Researcher: A proline sits in a loop at the middle of this site, on a response regulator from Desulfovibrionales.

The target sequence is: MIIKDNLLNKDNIAVLLVDDEEALLTSLQRRLQLRGFNVFVANRGEEALGLAREENIDVAVLDVKMPGMDGRELLLALKQEHPDMQIIIQTGHGTFDPGDPEIADKIFSCLAKPCDFSLLKQTIVNAYTNKSSSSSSGSFES

The starting design, a helical minibinder of 63 residues, is: SIRRYQYAFRIAKRRENKSWLRYIYNWLLRNRGKFDRRALERLLREIKETIRELEEAEAAAAN

Backbone model:
């Protein structure tokens, strides 16, 4: 197992982008790679699950509105199989209910489309930082 | 009911998550007709204040 050596040699955050729009995925992948992220892309839920099993994904950015797949179900499956993975929802206005009681404590953030790239990048970094401290964040609660 | 969104707000606030807070704020605005006006206005105000506080804390930490 060489995962620790990879983390020590590279400070690259591993990001999984899931969206049915290939052009968007290609554009975001390139822009994030230029900023030092290790980026994986999937345009279907089963592909995303497969990548998450093969790679150590730190942060997943999911579009919940994809043909033939319930993004909510993908999110729950990813979180069940990978409890430490941080999940960001990126979707159109009014298409995701941020008050959903089964989801609210399983995601790091929800972003509207279109999202400023700088905001998306910063949200990914913040999600990664939260991963290292999320399981015992008692100092944040009073 | 508005209670679900108060819960989401508390999670986003605990995580100091401005992007999540902004998403909740805008979603509530777009759906304002579904909620009691007084309760909604109070929650929107709390979210906006929290975002402002986080921005101030970040500015202070950057100096």
């Amino acid at each position: 197992m060489i995962i620790k050596d990879n983390l020590l040699n590279k400070d690259n955050i591993a990001v999984l982008l899931v969206d049915d729009e290939e052009a968007l995925l290609t554009s975001l992948q390139r822009r994030l790679q230029l900023r030092g992220f290790n980026v994986f892309v999937a345009n279907r839920g089963e592909e995303a699950l497969g990548l998450a099993r093969e790679e150590n994904i730190d942060v997943a950015v999911l579009d919940v509105k994809m043909p033939g797949m319930d993004g909510r179900e993908l999110l729950l499956a990813l979180k069940q199989e990978h409890p430490d993975m941080q999940i960001i929802i990126q979707t159109g206005h009014g298409t995701f209910d941020p008050g959903d009681p089964e989801i609210a404590d399983k995601i790091f953030s929800c972003l509207a489309k279109p999202c400023d790239f700088s905001l998306l990048k910063q949200t990914i970094v913040n999600a990664y930082t939260n991963k290292s401290s999320s399981s015992s964040s008692g100092s944040f609660e009073s | 009911s508005i209670r679900r969104y108060q819960y989401a707000f508390r999670i986003a606030k605990r995580r100091e998550n401005k992007s999540w807070l902004r998403y909740i704020y805008n979603w509530l605005l777009r759906n304002r007709g579904k909620f009691d006006r007084r309760a909604l206005e109070r929650l929107l105000r709390e979210i906006k204040e929290t975002i402002r506080e986080l921005e101030e804390a970040e500015a202070a930490a950057a100096n």

Modeller: All the structures and outcomes here are computed predictions, not measurements. Every mutation is in the binder, and every residue numbered above 90 belongs to the target.

Researcher: The first trial puts valine in place of Ile11, which rests on the target's Ala104 and Asp105, and glutamate in place of Arg30, which hydrogen-bonds to His93.

Modeller: Predicted affinity is about level, so the starting design remains the current lead. The shorter valine only grazes its partners, while glutamate keeps the bond to His93, plausibly because histidine can either donate or accept one.

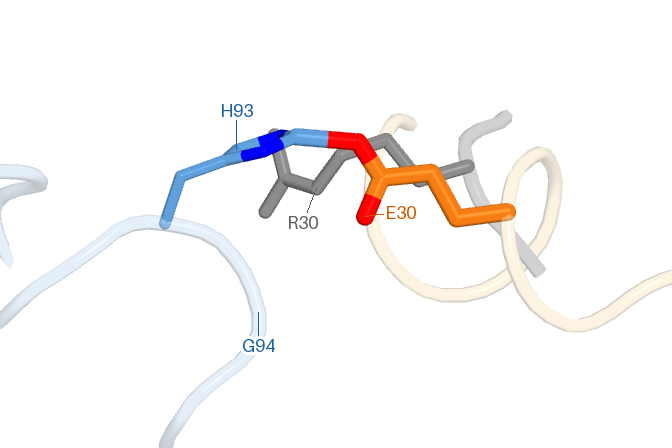
Glutamate in place of Arg30 near the target's His93 and Gly94, with the old side chain gray, the new one orange and target residues blue. In every panel, a dashed line is a polar contact in that particular model; the discussion ignores those that don't recur across predictions.

Researcher: What about histidine in place of Tyr5 and serine in place of Asn17? Tyr5 hydrogen-bonds to Asp97 and lies along Pro98 and Gly99; Asn17, in a binder loop, bonds to the Phe108 backbone.

Modeller: Predicted affinity rises, and this becomes the current lead. His5 keeps the Asp97 bond, Ser17 bonds to Ser109, and the binder's Trp20 trades Phe96 and Pro98 for Phe108. Smaller polar residues may let the binder settle differently, though neither mutation can be credited alone.

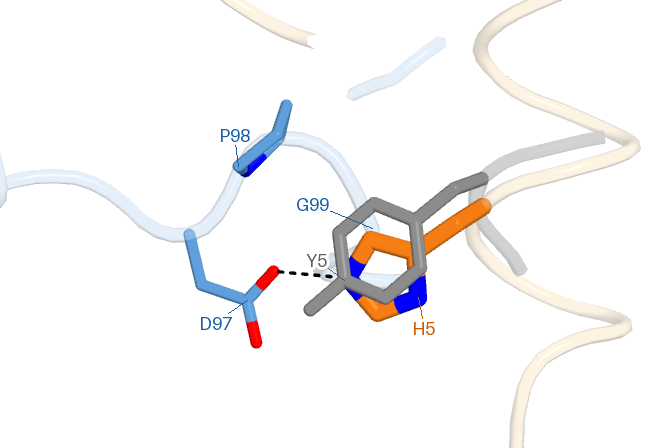
Histidine in place of Tyr5, beside the target's Asp97, Pro98 and Gly99.

Researcher: Next is methionine in place of Arg4, which touches Gly99 and Pro101, with tyrosine in place of Arg15, which touches Phe108 and bonds to the Ile107 backbone.

Modeller: That scores below the current lead. Met4 keeps both contacts, and Tyr15 bonds to Asn130 instead of Ile107. Arginine may suit that backbone better, and losing two positive charges near an acidic target loop could also matter.

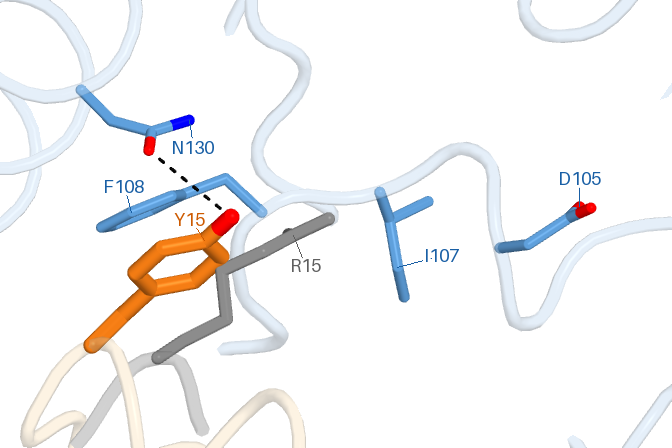
Tyrosine in place of Arg15, among the target's Asp105, Ile107, Phe108 and Asn130.

Researcher: And valine in place of Ile11 again, by Ala104 and Asp105, with asparagine in place of Trp27? That second-helix tryptophan covers Gly94, Asp97 and Pro98 and bonds to the Phe96 backbone.

Modeller: Predicted affinity falls sharply, and the binder cannot be placed reliably. Since Val11 is tolerated in the first trial, the likelier cause is losing the broad ring against the target loop.

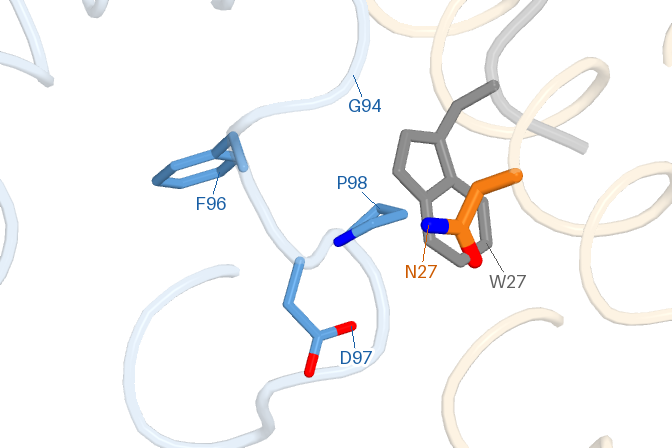
Asparagine in place of Trp27, by the target's Gly94, Phe96, Asp97 and Pro98.

Researcher: Then comes lysine in place of Tyr7, which touches Ala104 and Asp105, and methionine in place of Tyr23, which bonds to the Phe96 backbone and contacts Pro98, Cys110 and Ala112.

Modeller: The score is essentially unchanged, and neither mutation is kept. Lys7 forms a salt bridge with Asp105. Met23 loses the hydrogen bond but lies against Pro98 and the strand from Cys110 to Ala112, so gains and losses may cancel.

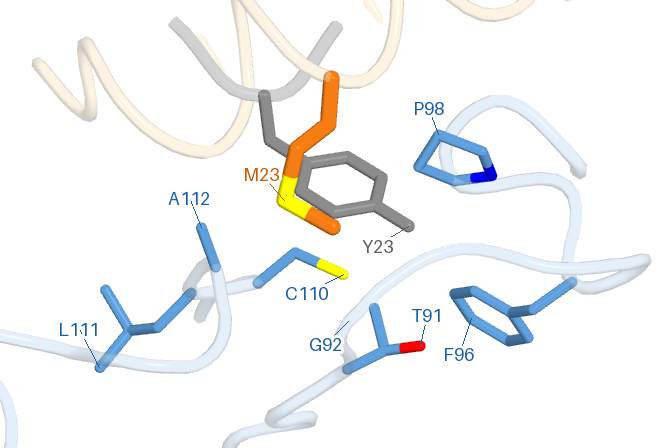
Methionine in place of Tyr23, near the target's Phe96, Pro98, Cys110 and Ala112.

Researcher: How about aspartate in place of Ile24 and valine in place of Trp27? Both original residues lean on the target's Pro98.

Modeller: The pair is far inferior by the score, with no dependable model of the complex. A charge beside the proline ring and the loss of the indole could each be costly.

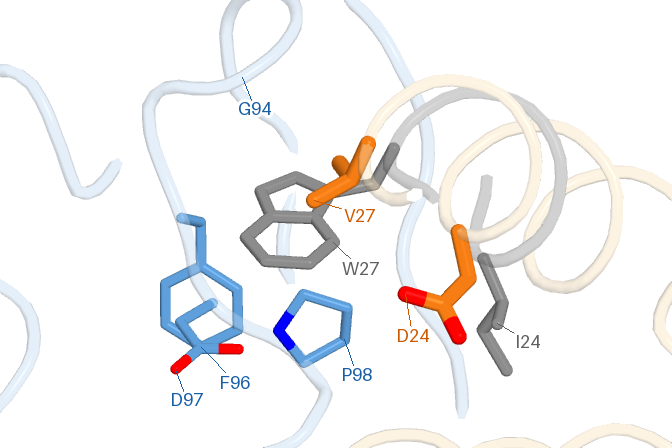
Valine in place of Trp27 and aspartate in place of Ile24, around the target's Asp97 and Pro98.

Researcher: Another trial has asparagine in place of His5, glutamine in place of Ala8 and methionine in place of Arg15. His5 bonds to Asp97, Ala8 brushes Pro98, and Arg15 bonds to the Ile107 backbone.

Modeller: Predicted affinity is much lower, and no trustworthy arrangement emerges. Methionine cannot donate arginine's hydrogen bonds, and glutamine may crowd the target loop, but the effects cannot be separated.

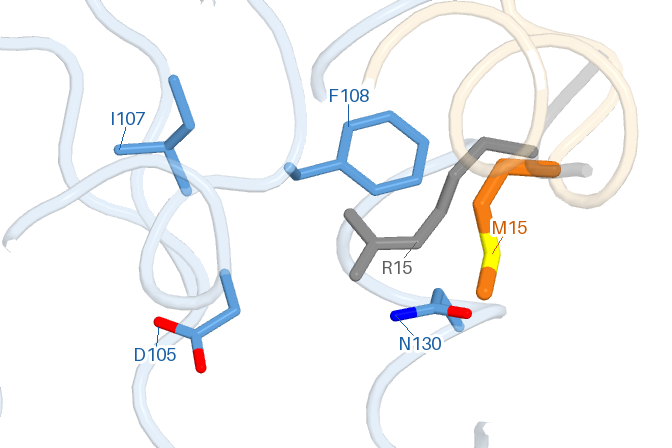
Methionine in place of Arg15, near the target's Asp105, Ile107 and Phe108.

Researcher: What follows from methionine in place of Tyr7, next to Ala104 and Asp105, and asparagine in place of Ser19, which bonds to Ser109 and touches Leu119?

Modeller: Predicted affinity falls. Met7 finds no lasting partner, and Asn19 touches Leu111 and Leu119 but gives up the Ser109 bond. Serine's short hydroxyl probably fits that spacing better.

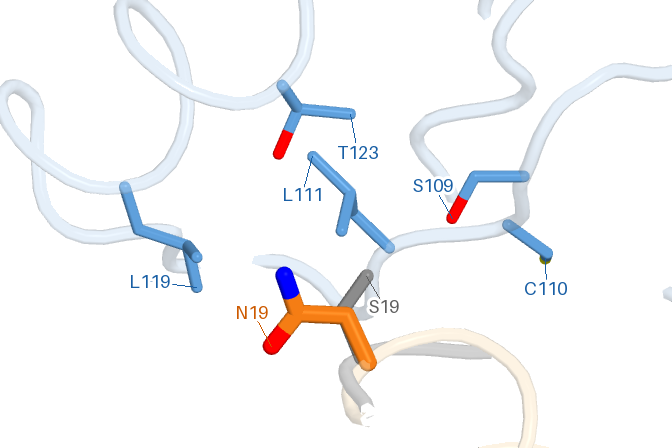
Asparagine in place of Ser19, by the target's Ser109, Leu111 and Leu119.

Researcher: Now take serine in place of Trp20, glutamate in place of Tyr23 and asparagine in place of Arg30. Trp20 spans Ala104 and Ile107 through Cys110, Tyr23 bridges the target's loop and strand, and Arg30 touches His93.

Modeller: This scores far below the current lead, and the binder's position becomes uncertain. Replacing two aromatic rings with smaller polar groups presumably removes much of the buried surface.

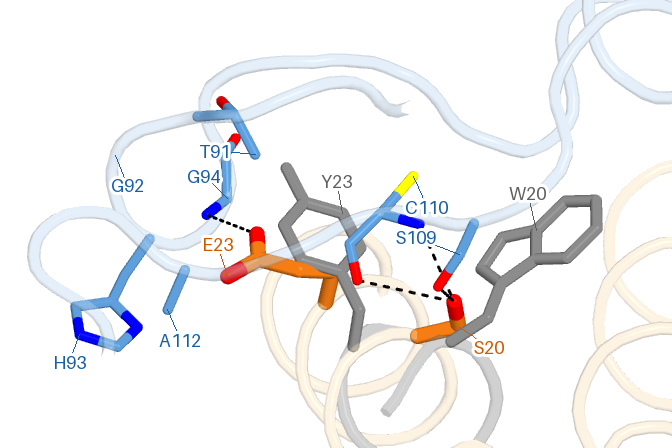
Glutamate in place of Tyr23 and serine in place of Trp20, near the target's Thr91, Ser109, Cys110 and Ala112.

Researcher: And asparagine in place of His5, the partner of Asp97, with tryptophan in place of Arg30, beside His93?

Modeller: The variant is inferior by the score. Asn5 only skims the loop, Trp30 makes no consistent contact, and Arg15 loses its Ile107 bond. Asparagine may be too short to hold Asp97.

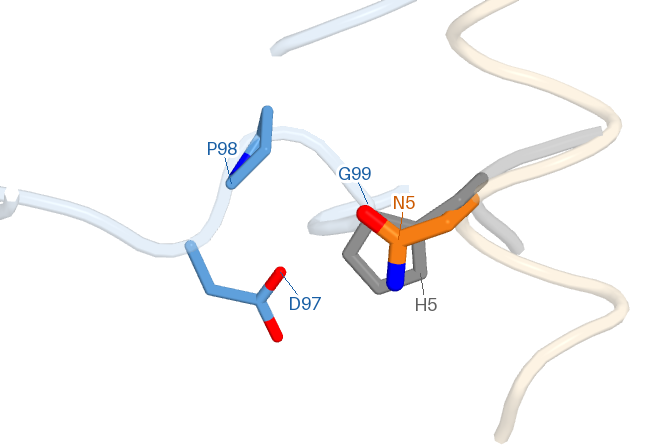
Asparagine in place of His5, beside the target's Asp97, Pro98 and Gly99.

Researcher: Next are leucine in place of Glu16, phenylalanine in place of Trp20 and glutamine in place of Ile24. Glu16 has no regular target partner, Trp20 covers Ala104 and Ile107 through Cys110, and Ile24 meets Pro98.

Modeller: Predicted affinity is higher, and all three enter the current lead. Phe20 contacts Pro98, Ile107 and Ser109, and its backbone bonds to Ser109. Gln24 still meets Pro98, Leu16 stays clear of the target, and Ser17 gains a bond to the Phe108 backbone. The smaller ring may seat better between loop and strand, though its contribution is not isolated.

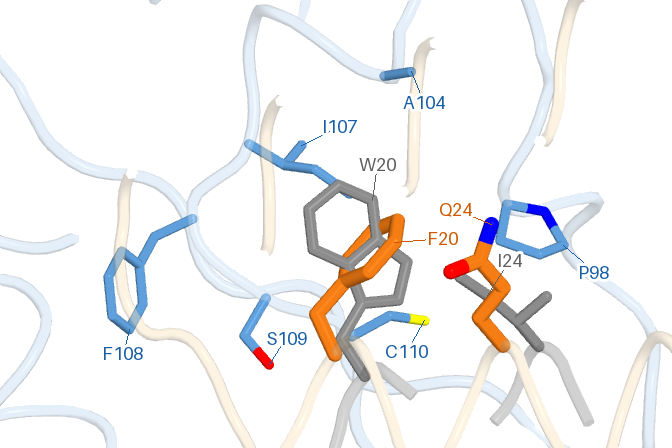
Phenylalanine in place of Trp20 and glutamine in place of Ile24, by the target's Pro98, Ile107 and Ser109.

Researcher: What of glutamine in place of Arg22, on the second helix, and glutamate in place of Lys48, on the third? Neither original residue holds a contact with the target.

Modeller: The pair is superior by the score and is carried forward. The new residues also stay off the target, while His5 loses contact with Pro98 and Trp27 with Gly94. The contacts do not explain this gain.

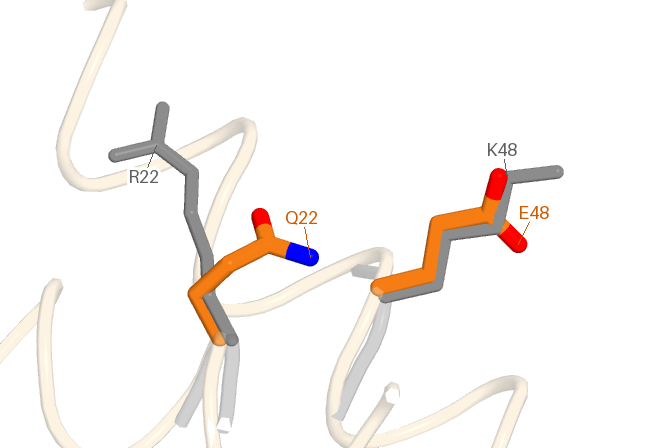
Glutamine in place of Arg22 and glutamate in place of Lys48, with no target residue near enough to draw.

Researcher: Then glutamate in place of Arg15 and isoleucine in place of Phe20. Arg15 now bonds to the backbones of Asp105 and Ile107, and Phe20 sits against Pro98 and Ile107 through Cys110.

Modeller: Predicted affinity falls steeply, leaving no credible placement. Glutamate cannot donate to backbone carbonyls and may repel Asp105, while branched isoleucine may fill the flat ring's space poorly.

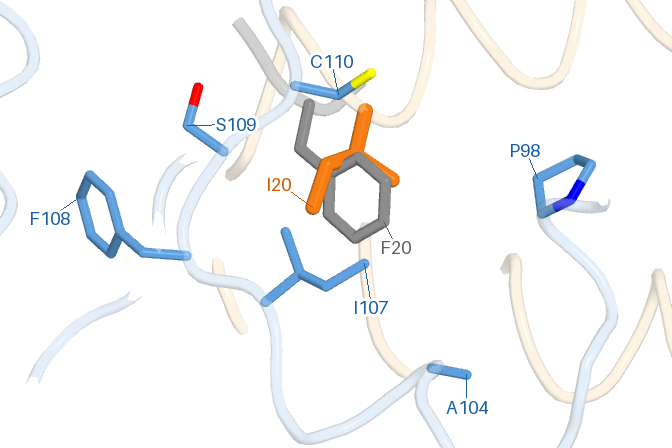
Isoleucine in place of Phe20, among the target's Pro98, Ile107, Phe108 and Cys110.

Researcher: How does methionine in place of Arg4 fare with tyrosine in place of Ser19? Arg4 now has a salt bridge to Asp97 and a bond to the Gly99 backbone; Ser19 bonds to Ser109.

Modeller: It scores far below the current lead. Met4 retains only a contact with Pro101, and Tyr19 rests on Leu111 and Leu119. Nonpolar contact apparently fails to repay the lost polar bonds.

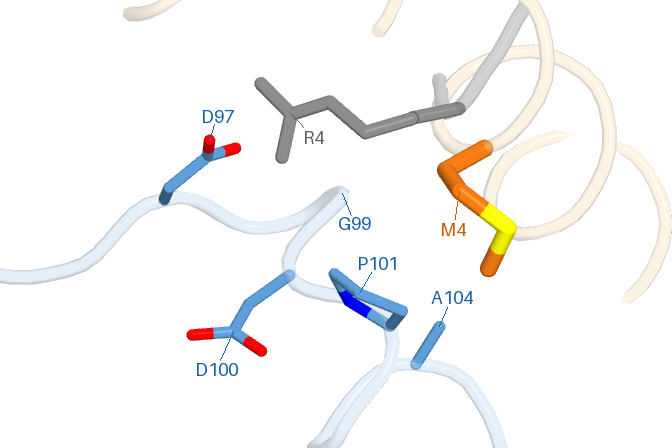
Methionine in place of Arg4, near the target's Asp97, Gly99 and Pro101.

Researcher: Consider tyrosine in place of Phe20, between Pro98 and the strand, and alanine in place of Tyr23, which reaches both and bonds to the Gly94 and Phe96 backbones.

Modeller: Predicted affinity is far lower, without a reliable bound structure. Alanine removes bulk that methionine largely preserves, and the added hydroxyl at position 20 may lack room or a partner.

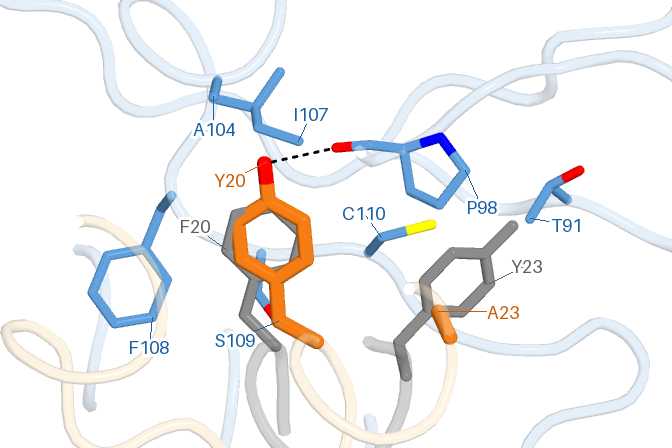
Tyrosine in place of Phe20 and alanine in place of Tyr23, near the target's Thr91, Pro98, Ile107 and Cys110.

Researcher: And tyrosine in place of His5, which bonds to Asp97, with alanine in place of Ser17, which bonds to the Phe108 backbone?

Modeller: That is greatly inferior by the score, and how it would sit is unclear. Tyr5 fits in the starting design, so suspicion falls on losing the polar group at position 17, although tyrosine may suit this altered binder less well.

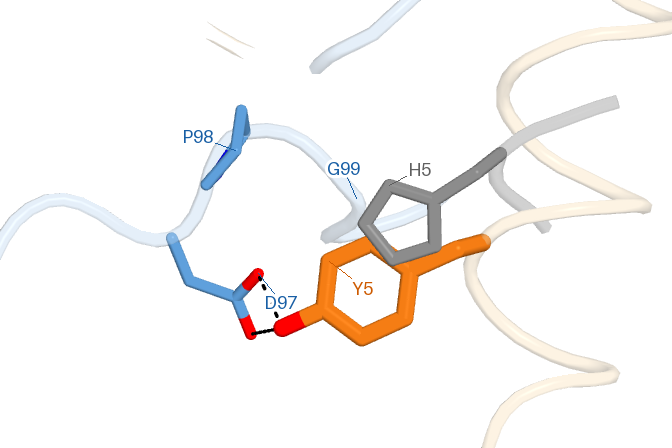
Tyrosine in place of His5, beside the target's Asp97, Pro98 and Gly99.

Researcher: What about glycine in place of Ala8, phenylalanine in place of Trp27 and lysine in place of Arg30? Ala8 and Arg30 only brush the target; Trp27 covers Asp97 and Pro98 and bonds to the Phe96 backbone.

Modeller: Predicted affinity falls a long way, with no convincing complex. Phenylalanine lacks the indole's hydrogen-bond donor, and glycine may loosen the first helix; either could contribute.

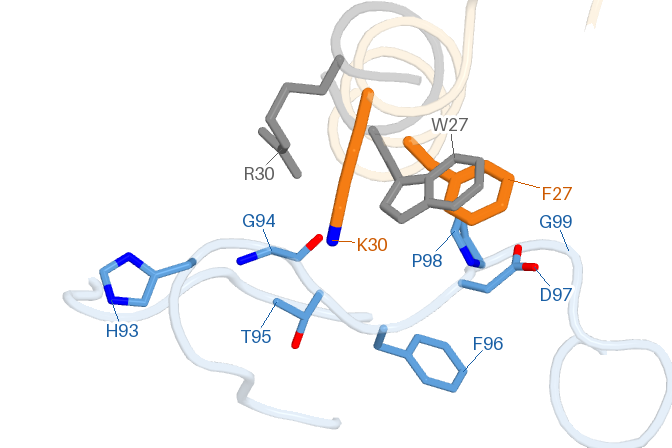
Phenylalanine in place of Trp27 and lysine in place of Arg30, laid onto the earlier design's pose beside the target's His93 through Gly99.

Researcher: Which design is best overall?

Modeller: The one carrying His5, Leu16, Ser17, Phe20, Gln22, Gln24 and Glu48. It scores far above the start, and its interface is predicted with confidence.

Its sequence is: SIRRHQYAFRIAKRRLSKSFLQYQYNWLLRNRGKFDRRALERLLREIEETIRELEEAEAAAAN

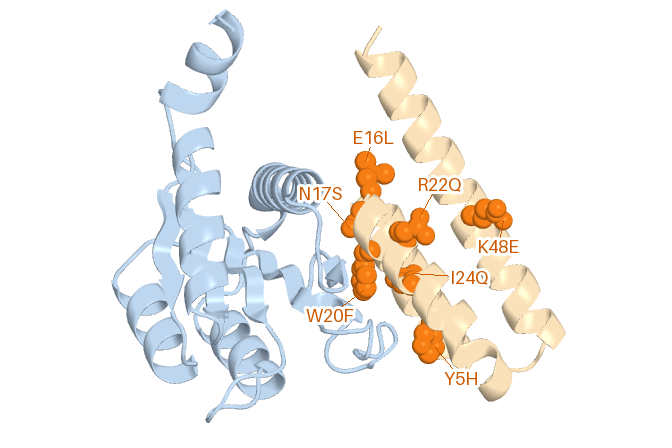
The whole final complex, with the target pale blue, the binder pale orange and side chains that differ from the start as orange spheres.

Researcher: So what does this target want from a binder?

Modeller: The predictions favor large side chains around the target's Pro98. Phe20 and Tyr23 join that proline to the strand around Cys110, while Tyr23 and Trp27 hydrogen-bond to the loop backbone. Tryptophan at 20 and methionine at 23 also appear workable, as does isoleucine or glutamine at 24.

Around that core, they favor polar groups of suitable reach: Arg4 and His5 for the target's Asp97, Arg15 for the Asp105 and Ile107 backbones, and serines at 17 and 19 for Phe108 and Ser109. Binder positions 7, 11 and 30 seem to allow some variation.

Because the mutations come in groups, these preferences are inferences. With that caution, the predictions argue against small side chains at 20, 23 or 27, acidic ones beside Pro98, and trading the surrounding hydrogen bonds for nonpolar bulk.